# Design review of a minibinder against a Thalassobacillus phosphodiesterase

A lysine stands out in this site on the RNA 2',3'-cyclic phosphodiesterase of Thalassobacillus, where it meets three residues from one helix of a 68-residue minibinder. All structures and changes in binding described here come from prediction, not measurement.

Target sequence: MSNAHFFIGIPVTEPIRKKMTKWQSELKEKVSFKNWTNPEDLHITLKFLGGADITDVKNVNERLQHTDFPAPFSLNIDSLSYFGKSERPRVVFGGVEKNDVLFKMQSQVEHIAAEAGFPKENRSYHPHITLAKKWDFNQPNVTPGWLEGYQAKMEMKVDRFHIYRIHPGKKPKYEAVATILLK

Starting binder: MMTWEEMLEEQRRTGQRARRPTAAEAYTIAYFASLSSDALDAKIDSMMGMPEFDEALNVFDQMSDDDQ

Computed backbone of the complex, before any changes:
């Protein structure tokens, strides 16, 4: 029996959810992955917290609620891409164009989590929307160009983010237990 | 939406208390193996694009591939 696990992330908007869901359906005709993100679970991660006592998560929330985050802003969601081996990708994701406001907000979240005792990440932040994970080996390798045609160039307004609780084995598996509204 | 008090009561019922990994522990195969599949998915999302992520997951995936 494991303790409760949490992360902080940005929910996708409905237009982006619909687009990513359509792309997941189209991709499922071409490739097999063991884990397809439930459309209600689509998000952009800001910080993984991991297993945590509820008091510690409540403390993080209180700090987040009292932080002066940037005002609402827009992200540009790019075409689909992959991470891992080119012939057997590990992850398929929707790309997020570099955005200085997003990176500032992520840095603020990182510092708040670190002040609350969660391990600080000093490595580069790579925002993305995961659609599928874990290659299913019961299929042929993909060839170059297999993601050609999956280009959105869509804006997504960011006006909030959540602390999510992870519910193993559920669908959807992420529950927003706190909401931070940008002002 | 569950209140903080309801989550605290649930934590008491399970008897589980969290121990946070150190920064070094958070990138070990032992730590990844301790996570549920769904928690590992969220951890992977936080690590994408990092060089250290590729090395750790290659080892972990090799262990899983022995089942196929």
């Amino acid at each position: 029996m494991s303790n409760a696990h949490f992360f902080i992330g940005i929910p996708v908007t409905e237009p982006i959810r619909k687009k990513m869901t359509k792309w997941q359906s189209e991709l499922k005709e071409k490739v097999s992955f063991k884990n397809w993100t439930n459309p209600e679970d689509l998000h952009i991660t800001l910080k993984f917290l991991g297993g945590a006592d509820i008091t510690d998560v409540k403390n993080v929330n209180e700090r987040l609620q009292h932080t002066d985050f940037p005002a609402p802003f827009s992200l540009n969601i790019d075409s689909l891409s992959y991470f891992g081996k080119s012939e057997r990708p590990r992850v398929v994701f929707g790309g997020v164009e570099k955005n200085d406001v997003l990176f500032k907000m992520q840095s603020q979240v990182e510092h708040i989590a670190a002040e609350a005792g969660f391990p600080k990440e000093n490595r580069s932040y790579h925002p993305h929307i995961t659609l599928a994970k874990k290659w299913d080996f019961n299929q042929p390798n993909v060839t170059p160009g297999w993601l050609e045609g999956y280009q959105a160039k869509m804006e997504m307004k960011v006006d909030r983010f959540h602390i999510y609780r992870i519910h193993p084995g559920k669908k959807p598996k992420y529950e927003a237990v706190a909401t931070i509204l940008l002002k | 939406m569950m209140t903080w008090e309801e989550m605290l009561e649930e934590q008491r019922r399970t008897g589980q208390r969290a121990r946070r990994p150190t920064a070094a522990e958070a990138y070990t195969i032992a730590y990844f193996a301790s996570l549920s599949s769904d928690a590992l998915d969220a951890k992977i999302d936080s690590m994408m694009g990092m060089p250290e992520f590729d090395e750790a997951l290659n080892v972990f995936d090799q262990m899983s591939d022995d089942d196929q």

Each mutant is built on the best design so far and compared with it. Swapped residues belong to the binder, and the residues they touch belong to the target.

Mutant 1. Glutamate goes in place of Asp45, which hydrogen-bonds to target Thr130 and forms a salt bridge with that lysine, Lys133. Glycine goes in place of Asp54, which rests against Phe83. Computed binding goes down sharply, and no reliable pose emerges. A longer acid may fit poorly, or glycine may loosen helix 5.

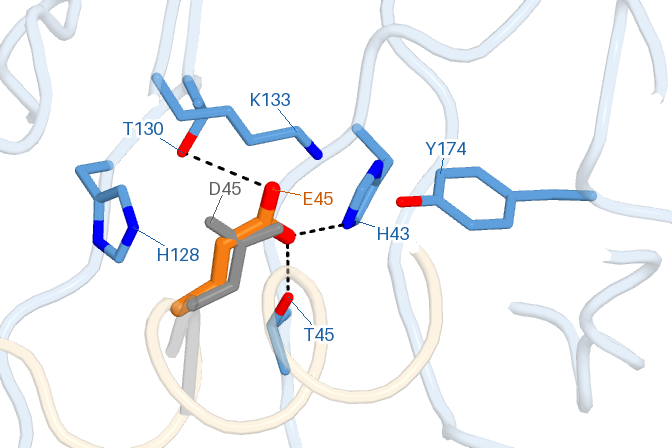
Glutamate in place of Asp45 near target Thr130 and Lys133, with the old side chain gray, the new one orange and target residues blue. Only one of the repeated predictions is pictured each time, with dashes for its possible hydrogen bonds; a bond that most other predictions lack is treated as absent in the text.

Mutant 2. Tyrosine in place of Met50 and tryptophan in place of Asp54 alter contacts with target Glu121 and Arg123, and with Phe83, respectively. Predicted affinity holds about level, and neither swap is kept. Tyr50 adds a hydrogen bond to the Ser124 backbone, and Trp54 lies against Phe83 and Arg90. Both positions seem to have room for a ring.

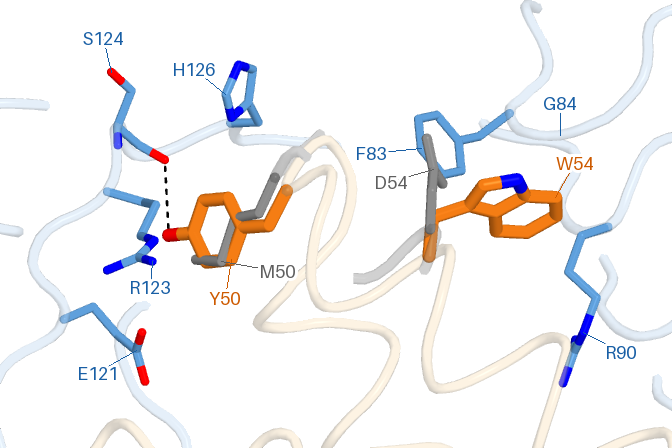
Tyrosine in place of Met50 and tryptophan in place of Asp54, near target Phe83, Arg90 and Ser124.

Mutant 3. This mutant has arginine in place of Ala42, glutamine in place of Ser46 and histidine in place of Met50. The alanine nestles against target Phe7 and Phe48, the serine grazes Thr45 and Phe48, and the methionine touches Glu121 and Arg123. The set is computed to be strongly unfavorable, leaving the binder's placement uncertain. A long, charged arginine plausibly clashes with the two aromatic rings.

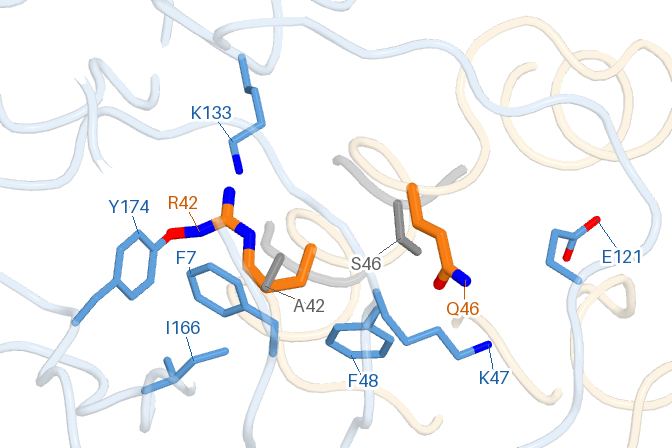
Arginine in place of Ala42 and glutamine in place of Ser46, near target Phe7 and Phe48.

Mutant 4. Phenylalanine goes in place of Tyr27, which hydrogen-bonds to target Glu121 and leans on Arg123, and valine in place of Ile29, which lacks a consistent partner. Predicted affinity rises, and both swaps carry forward. Neither new residue touches the target steadily, but binder Lys43 gains a salt bridge with Glu121. Removing the hydroxyl may free that glutamate, though the swaps are not tested separately.

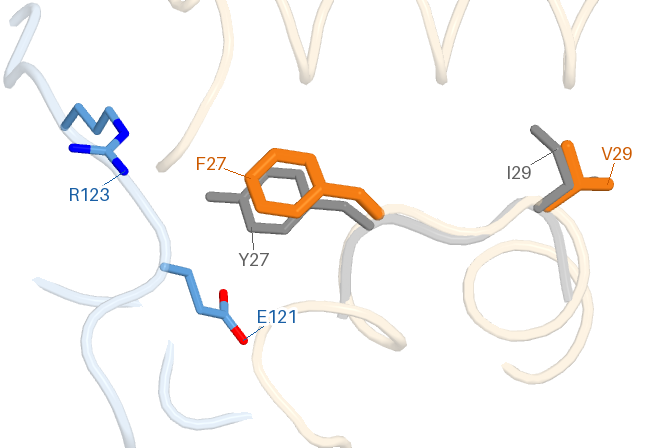
Phenylalanine in place of Tyr27 and valine in place of Ile29, with target Glu121 and Arg123.

Mutant 5. Helix 1 takes phenylalanine in place of Leu8, which touches target Ile54, and aspartate in place of Glu10, which pairs with Arg165. The mutant is far inferior by the score. Phe8 keeps Ile54 and adds Thr55, while Asp10 retains the salt bridge, so the contacts leave the loss unexplained.

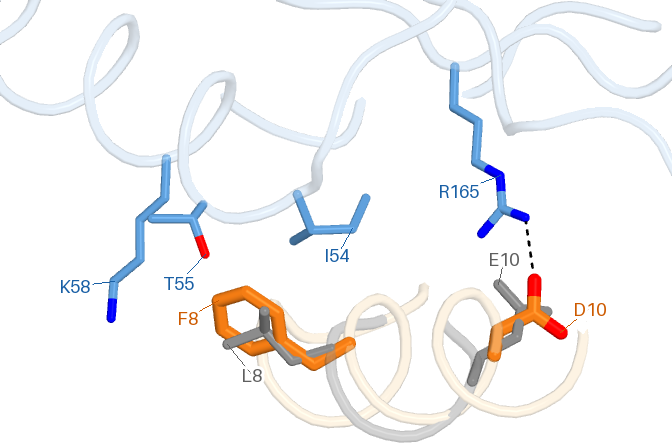
Phenylalanine in place of Leu8 and aspartate in place of Glu10, near target Ile54, Thr55 and Arg165.

Mutant 6. The swaps are glutamate in place of Leu8, histidine in place of Asp41 and phenylalanine in place of Leu57. The leucines touch target Ile54 and Arg90, respectively, while the aspartate hydrogen-bonds to Asn35, rests on Lys133 and pairs with Lys173. Computed binding goes up greatly, making this the best design so far. Glu8 keeps Ile54 and adds a salt bridge with Lys58, His41 hydrogen-bonds to Asn35 and Lys133, and Phe57 spreads across Arg90, Val91, Lys133 and Lys134. Charge pairing, hydrogen bonding and broader packing could each contribute.

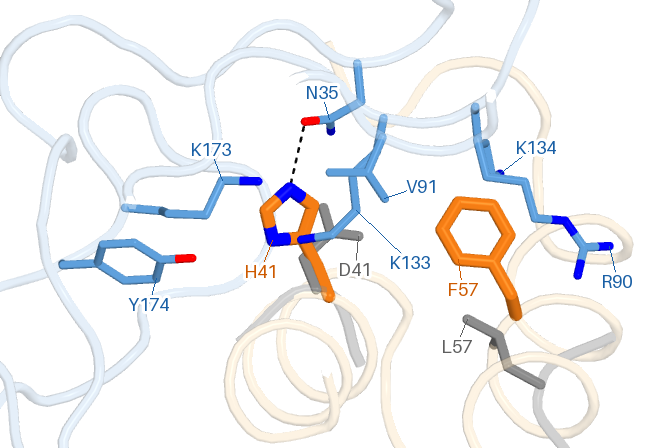
Histidine in place of Asp41 and phenylalanine in place of Leu57, near target Asn35, Arg90 and Lys133.

Mutant 7. Tryptophan goes in place of Arg20, a loop residue that pairs with target Asp56, hydrogen-bonds to the Gly117 backbone and touches Phe118. With it come valine in place of Ile44, which lies against Lys133, and glycine in place of Asp61, which pairs with Arg90. Predicted affinity falls steeply. Trp20 and Val44 still touch the target, but both salt bridges and the Gly117 bond disappear, a likely source of the loss.

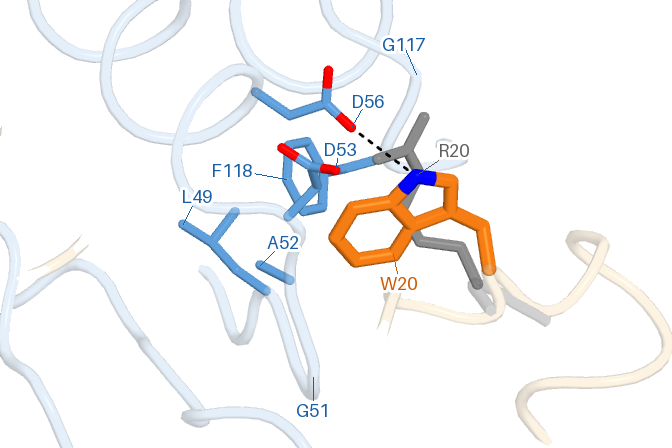
Tryptophan in place of Arg20, near target Asp56, Gly117 and Phe118.

Mutant 8. Helix 4 receives leucine in place of Lys43, which touches target Phe48 and pairs with Glu121, and proline in place of Asp45, the partner of Thr130 and Lys133. The pair is computed to be highly unfavorable, with no dependable pose. Two charged groups are gone, and proline may also distort the helix.

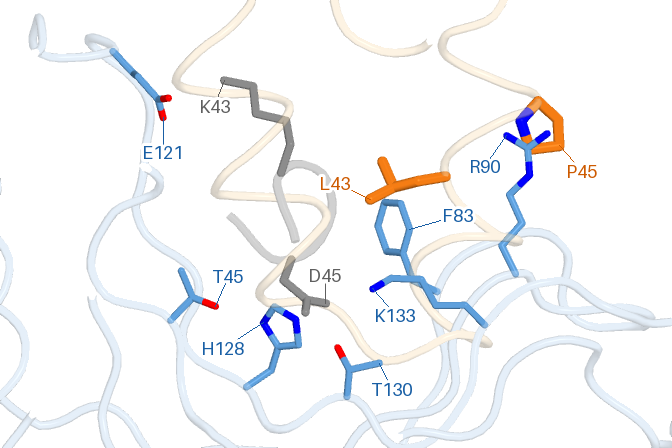
Leucine in place of Lys43 and proline in place of Asp45, laid onto the earlier pose near target Glu121, Thr130 and Lys133.

Mutant 9. Two loop positions change, with leucine in place of Gln16, which brushes target Ser2 and Asn3, and phenylalanine in place of Gly49, which just reaches His126. Computed binding is essentially unchanged, and the swaps are left behind. Leu16 stays peripheral. Phe49 settles against Phe83 and His126, but binder Met48 loses its backbone hydrogen bond to His126, perhaps offsetting the added packing.

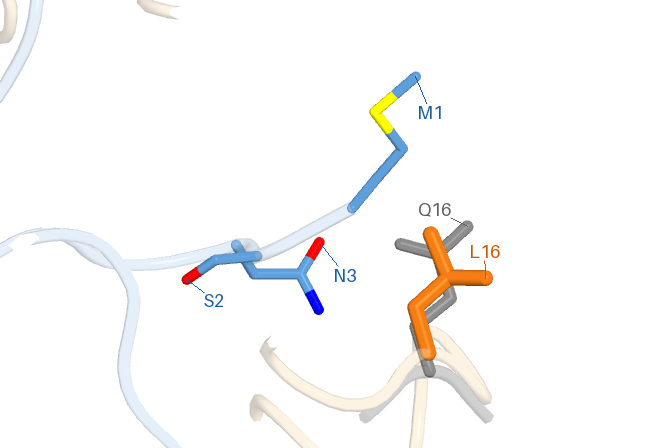
Leucine in place of Gln16, near target Met1, Ser2 and Asn3.

Mutant 10. This one has phenylalanine in place of Tyr31, serine in place of Asp54 and serine in place of Phe60. The tyrosine skims target Phe48 and Gly50, the aspartate pairs with Arg90, and Phe60 covers Lys133 and Lys134. Predicted affinity falls a long way, and the binder cannot be placed reliably. Losing the ring over the lysines may matter most, since mutant 2 tolerates replacing Asp54, albeit in an earlier design.

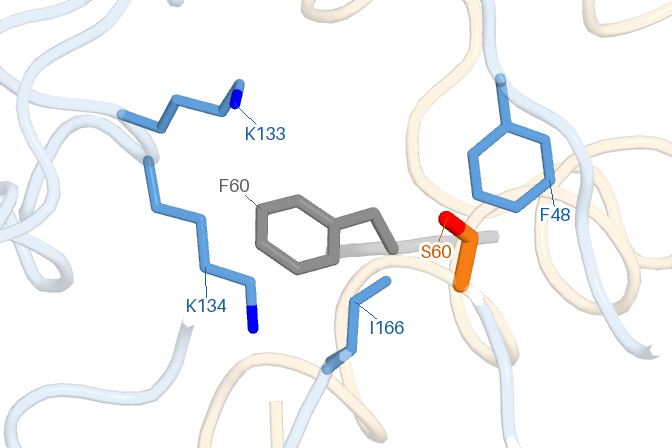
Serine in place of Phe60, laid onto the earlier pose near target Lys133 and Lys134.

Mutant 11. Leucine returns in place of Phe57, which spans target Arg90, Val91, Lys133 and Lys134, alongside tyrosine in place of Asn58, which hydrogen-bonds to Arg90. The mutant is about equal by the score and is not adopted. Leu57 touches Phe83, Arg90 and Val91, while Tyr58 only grazes Arg90. This suggests that Phe57 alone does not account for the gain in mutant 6.

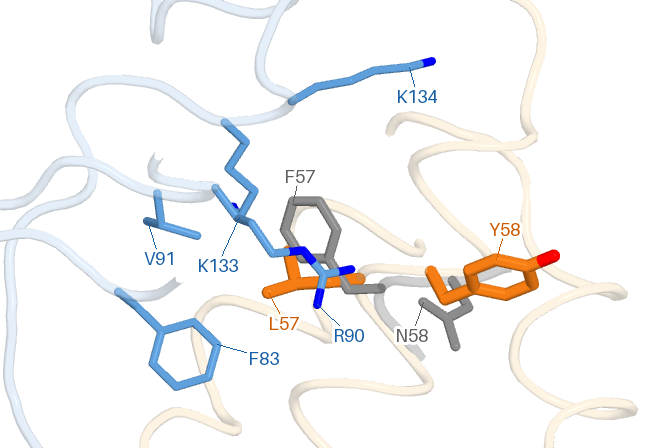
Leucine in place of Phe57 and tyrosine in place of Asn58, near target Phe83, Arg90 and Val91.

Mutant 12. Leucine goes in place of Ala23, at the fringe of target Pro119 and Lys120; phenylalanine in place of Ala42, against Phe7 and Phe48; and glycine in place of Asp45, bonded to Thr130 and Lys133. Computed binding goes down heavily, with no trustworthy pose. Crowding at binder position 42 and loss of the acid are both plausible causes.

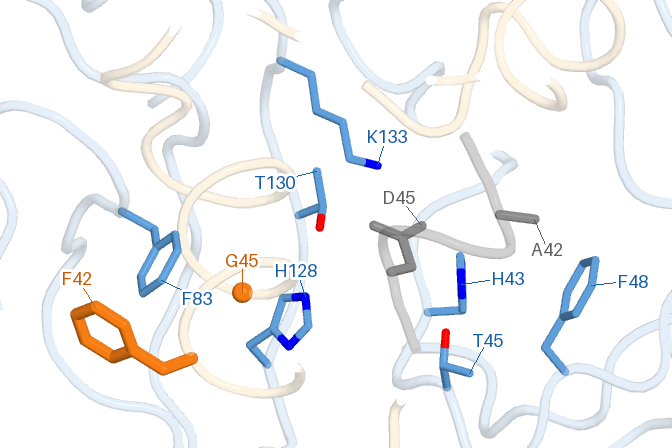
Phenylalanine in place of Ala42 and glycine in place of Asp45, laid onto the earlier pose near target Phe48, Thr130 and Lys133.

Mutant 13. Arginine goes in place of Leu35, which scarcely meets target His5, and tyrosine in place of Glu52, which forms a salt bridge with Arg123. By the score the result is much inferior, and its pose is unresolved. Removing an acid while adding a positive charge may suit this lysine- and arginine-rich site poorly.

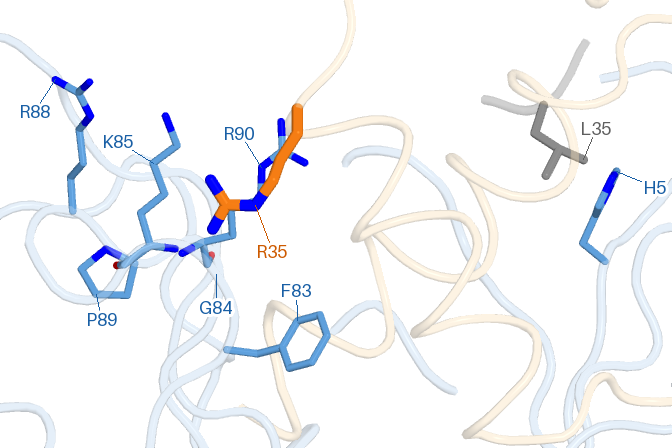
Arginine in place of Leu35, laid onto the earlier pose with target His5, Phe83 and Arg90.

Mutant 14. The swaps are phenylalanine in place of binder Met1, glutamate in place of Ala18 and asparagine in place of Glu52. The methionine touches target Glu175, the alanine fits against Asn3, Ala52 and Asp53, and Glu52 pairs with Arg123. Predicted affinity falls. Phe1 keeps its contact, but Glu18 engages only Asn3, giving up a backbone hydrogen bond to Asp53, and Asn52 loses the salt bridge. Either loss could be responsible, and Asp53 may repel the new acid.

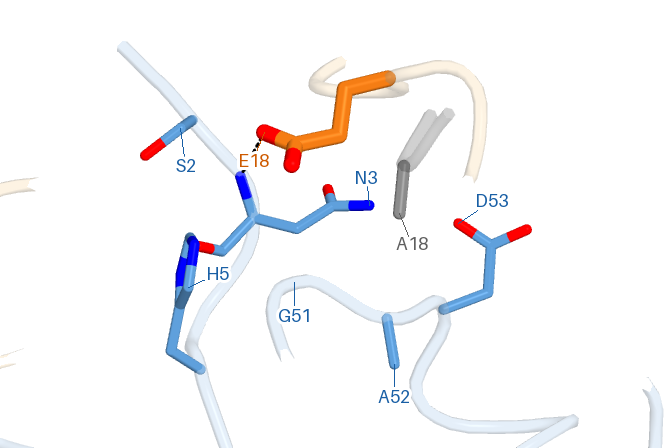
Glutamate in place of Ala18, near target Asn3, Ala52 and Asp53.

Mutant 15. Lysine goes in place of Met2, whose backbone hydrogen-bonds to target Glu175, and methionine in place of Ala42, beside Phe7 and Phe48. The combination is computed to be unfavorable. Lys2 sits near the like charge of Arg165, while Met42 additionally reaches His43, Thr45, Ile166 and Tyr174. Repulsion may be the cost, or the extra contacts may reflect crowding.

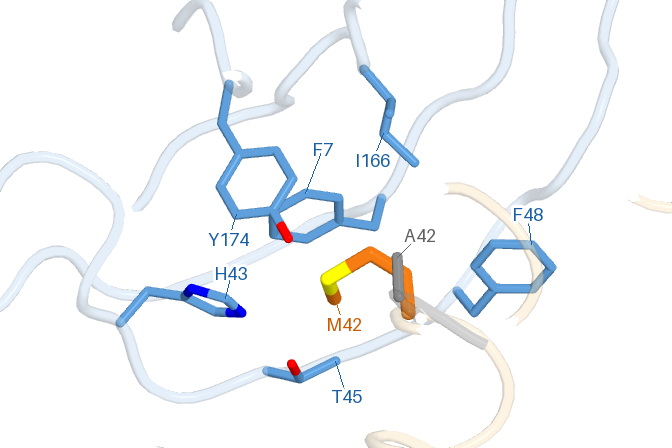
Methionine in place of Ala42, among target Phe7, His43, Phe48 and Tyr174.

Mutant 16. Tyrosine goes in place of Lys43, the partner of target Phe48 and Glu121, and methionine in place of Asp45, the partner of Thr130 and Lys133. Computed binding goes down sharply, and no convincing pose is found. The resemblance to mutant 8, this time without proline, points toward the loss of the original side chains and their salt bridges.

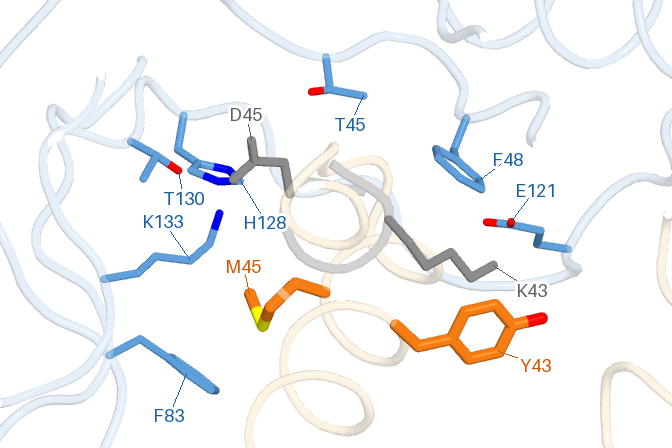
Tyrosine in place of Lys43 and methionine in place of Asp45, laid onto the earlier pose near target Phe48, Glu121 and Lys133.

The best design overall is mutant 6, which carries Glu8, Phe27, Val29, His41 and Phe57. Its predicted affinity is far above that of the start, and its interface is modelled with confidence.

Final binder: MMTWEEMEEEQRRTGQRARRPTAAEAFTVAYFASLSSDALHAKIDSMMGMPEFDEAFNVFDQMSDDDQ

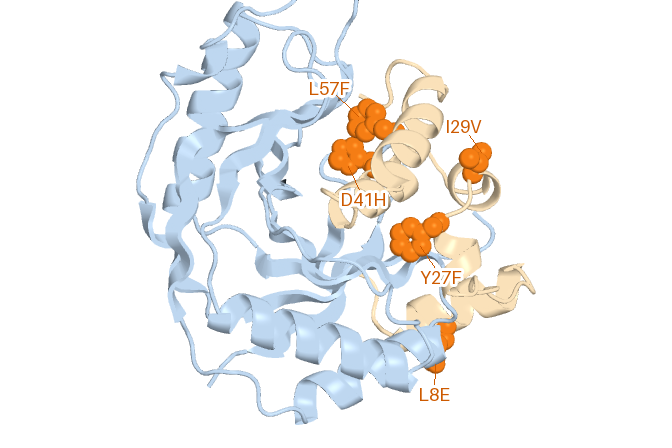
The final complex, with the target pale blue, the binder pale orange and side chains that differ from the start as orange spheres.

The predictions favor a binder whose helix 4 sets a small Ala42 against target Phe7 and Phe48, with Asp45 reaching Thr130 and Lys133, and Lys43 reaching Glu121. Every mutant that alters these three binder positions loses computed binding, although none changes just one residue. Binder His41 supplies hydrogen bonds to target Lys133, while Ile44, Phe57 and Phe60 give it nonpolar cover, and leucine also appears acceptable at position 57. The gains are supported only as groups: Phe27 with Val29, and Glu8 with His41 and Phe57.

Around this core, the predictions favor matched charges, with binder Glu8, Glu52 and Asp61 facing target Lys58, Arg123 and Arg90, and binder Arg20 facing target Asp56. They argue against bulk at binder position 42, an acid at position 18, and trading salt bridges for uncharged side chains in helix 4. Extra contacts alone are a poor guide, since several mutants add them with no rise in predicted affinity.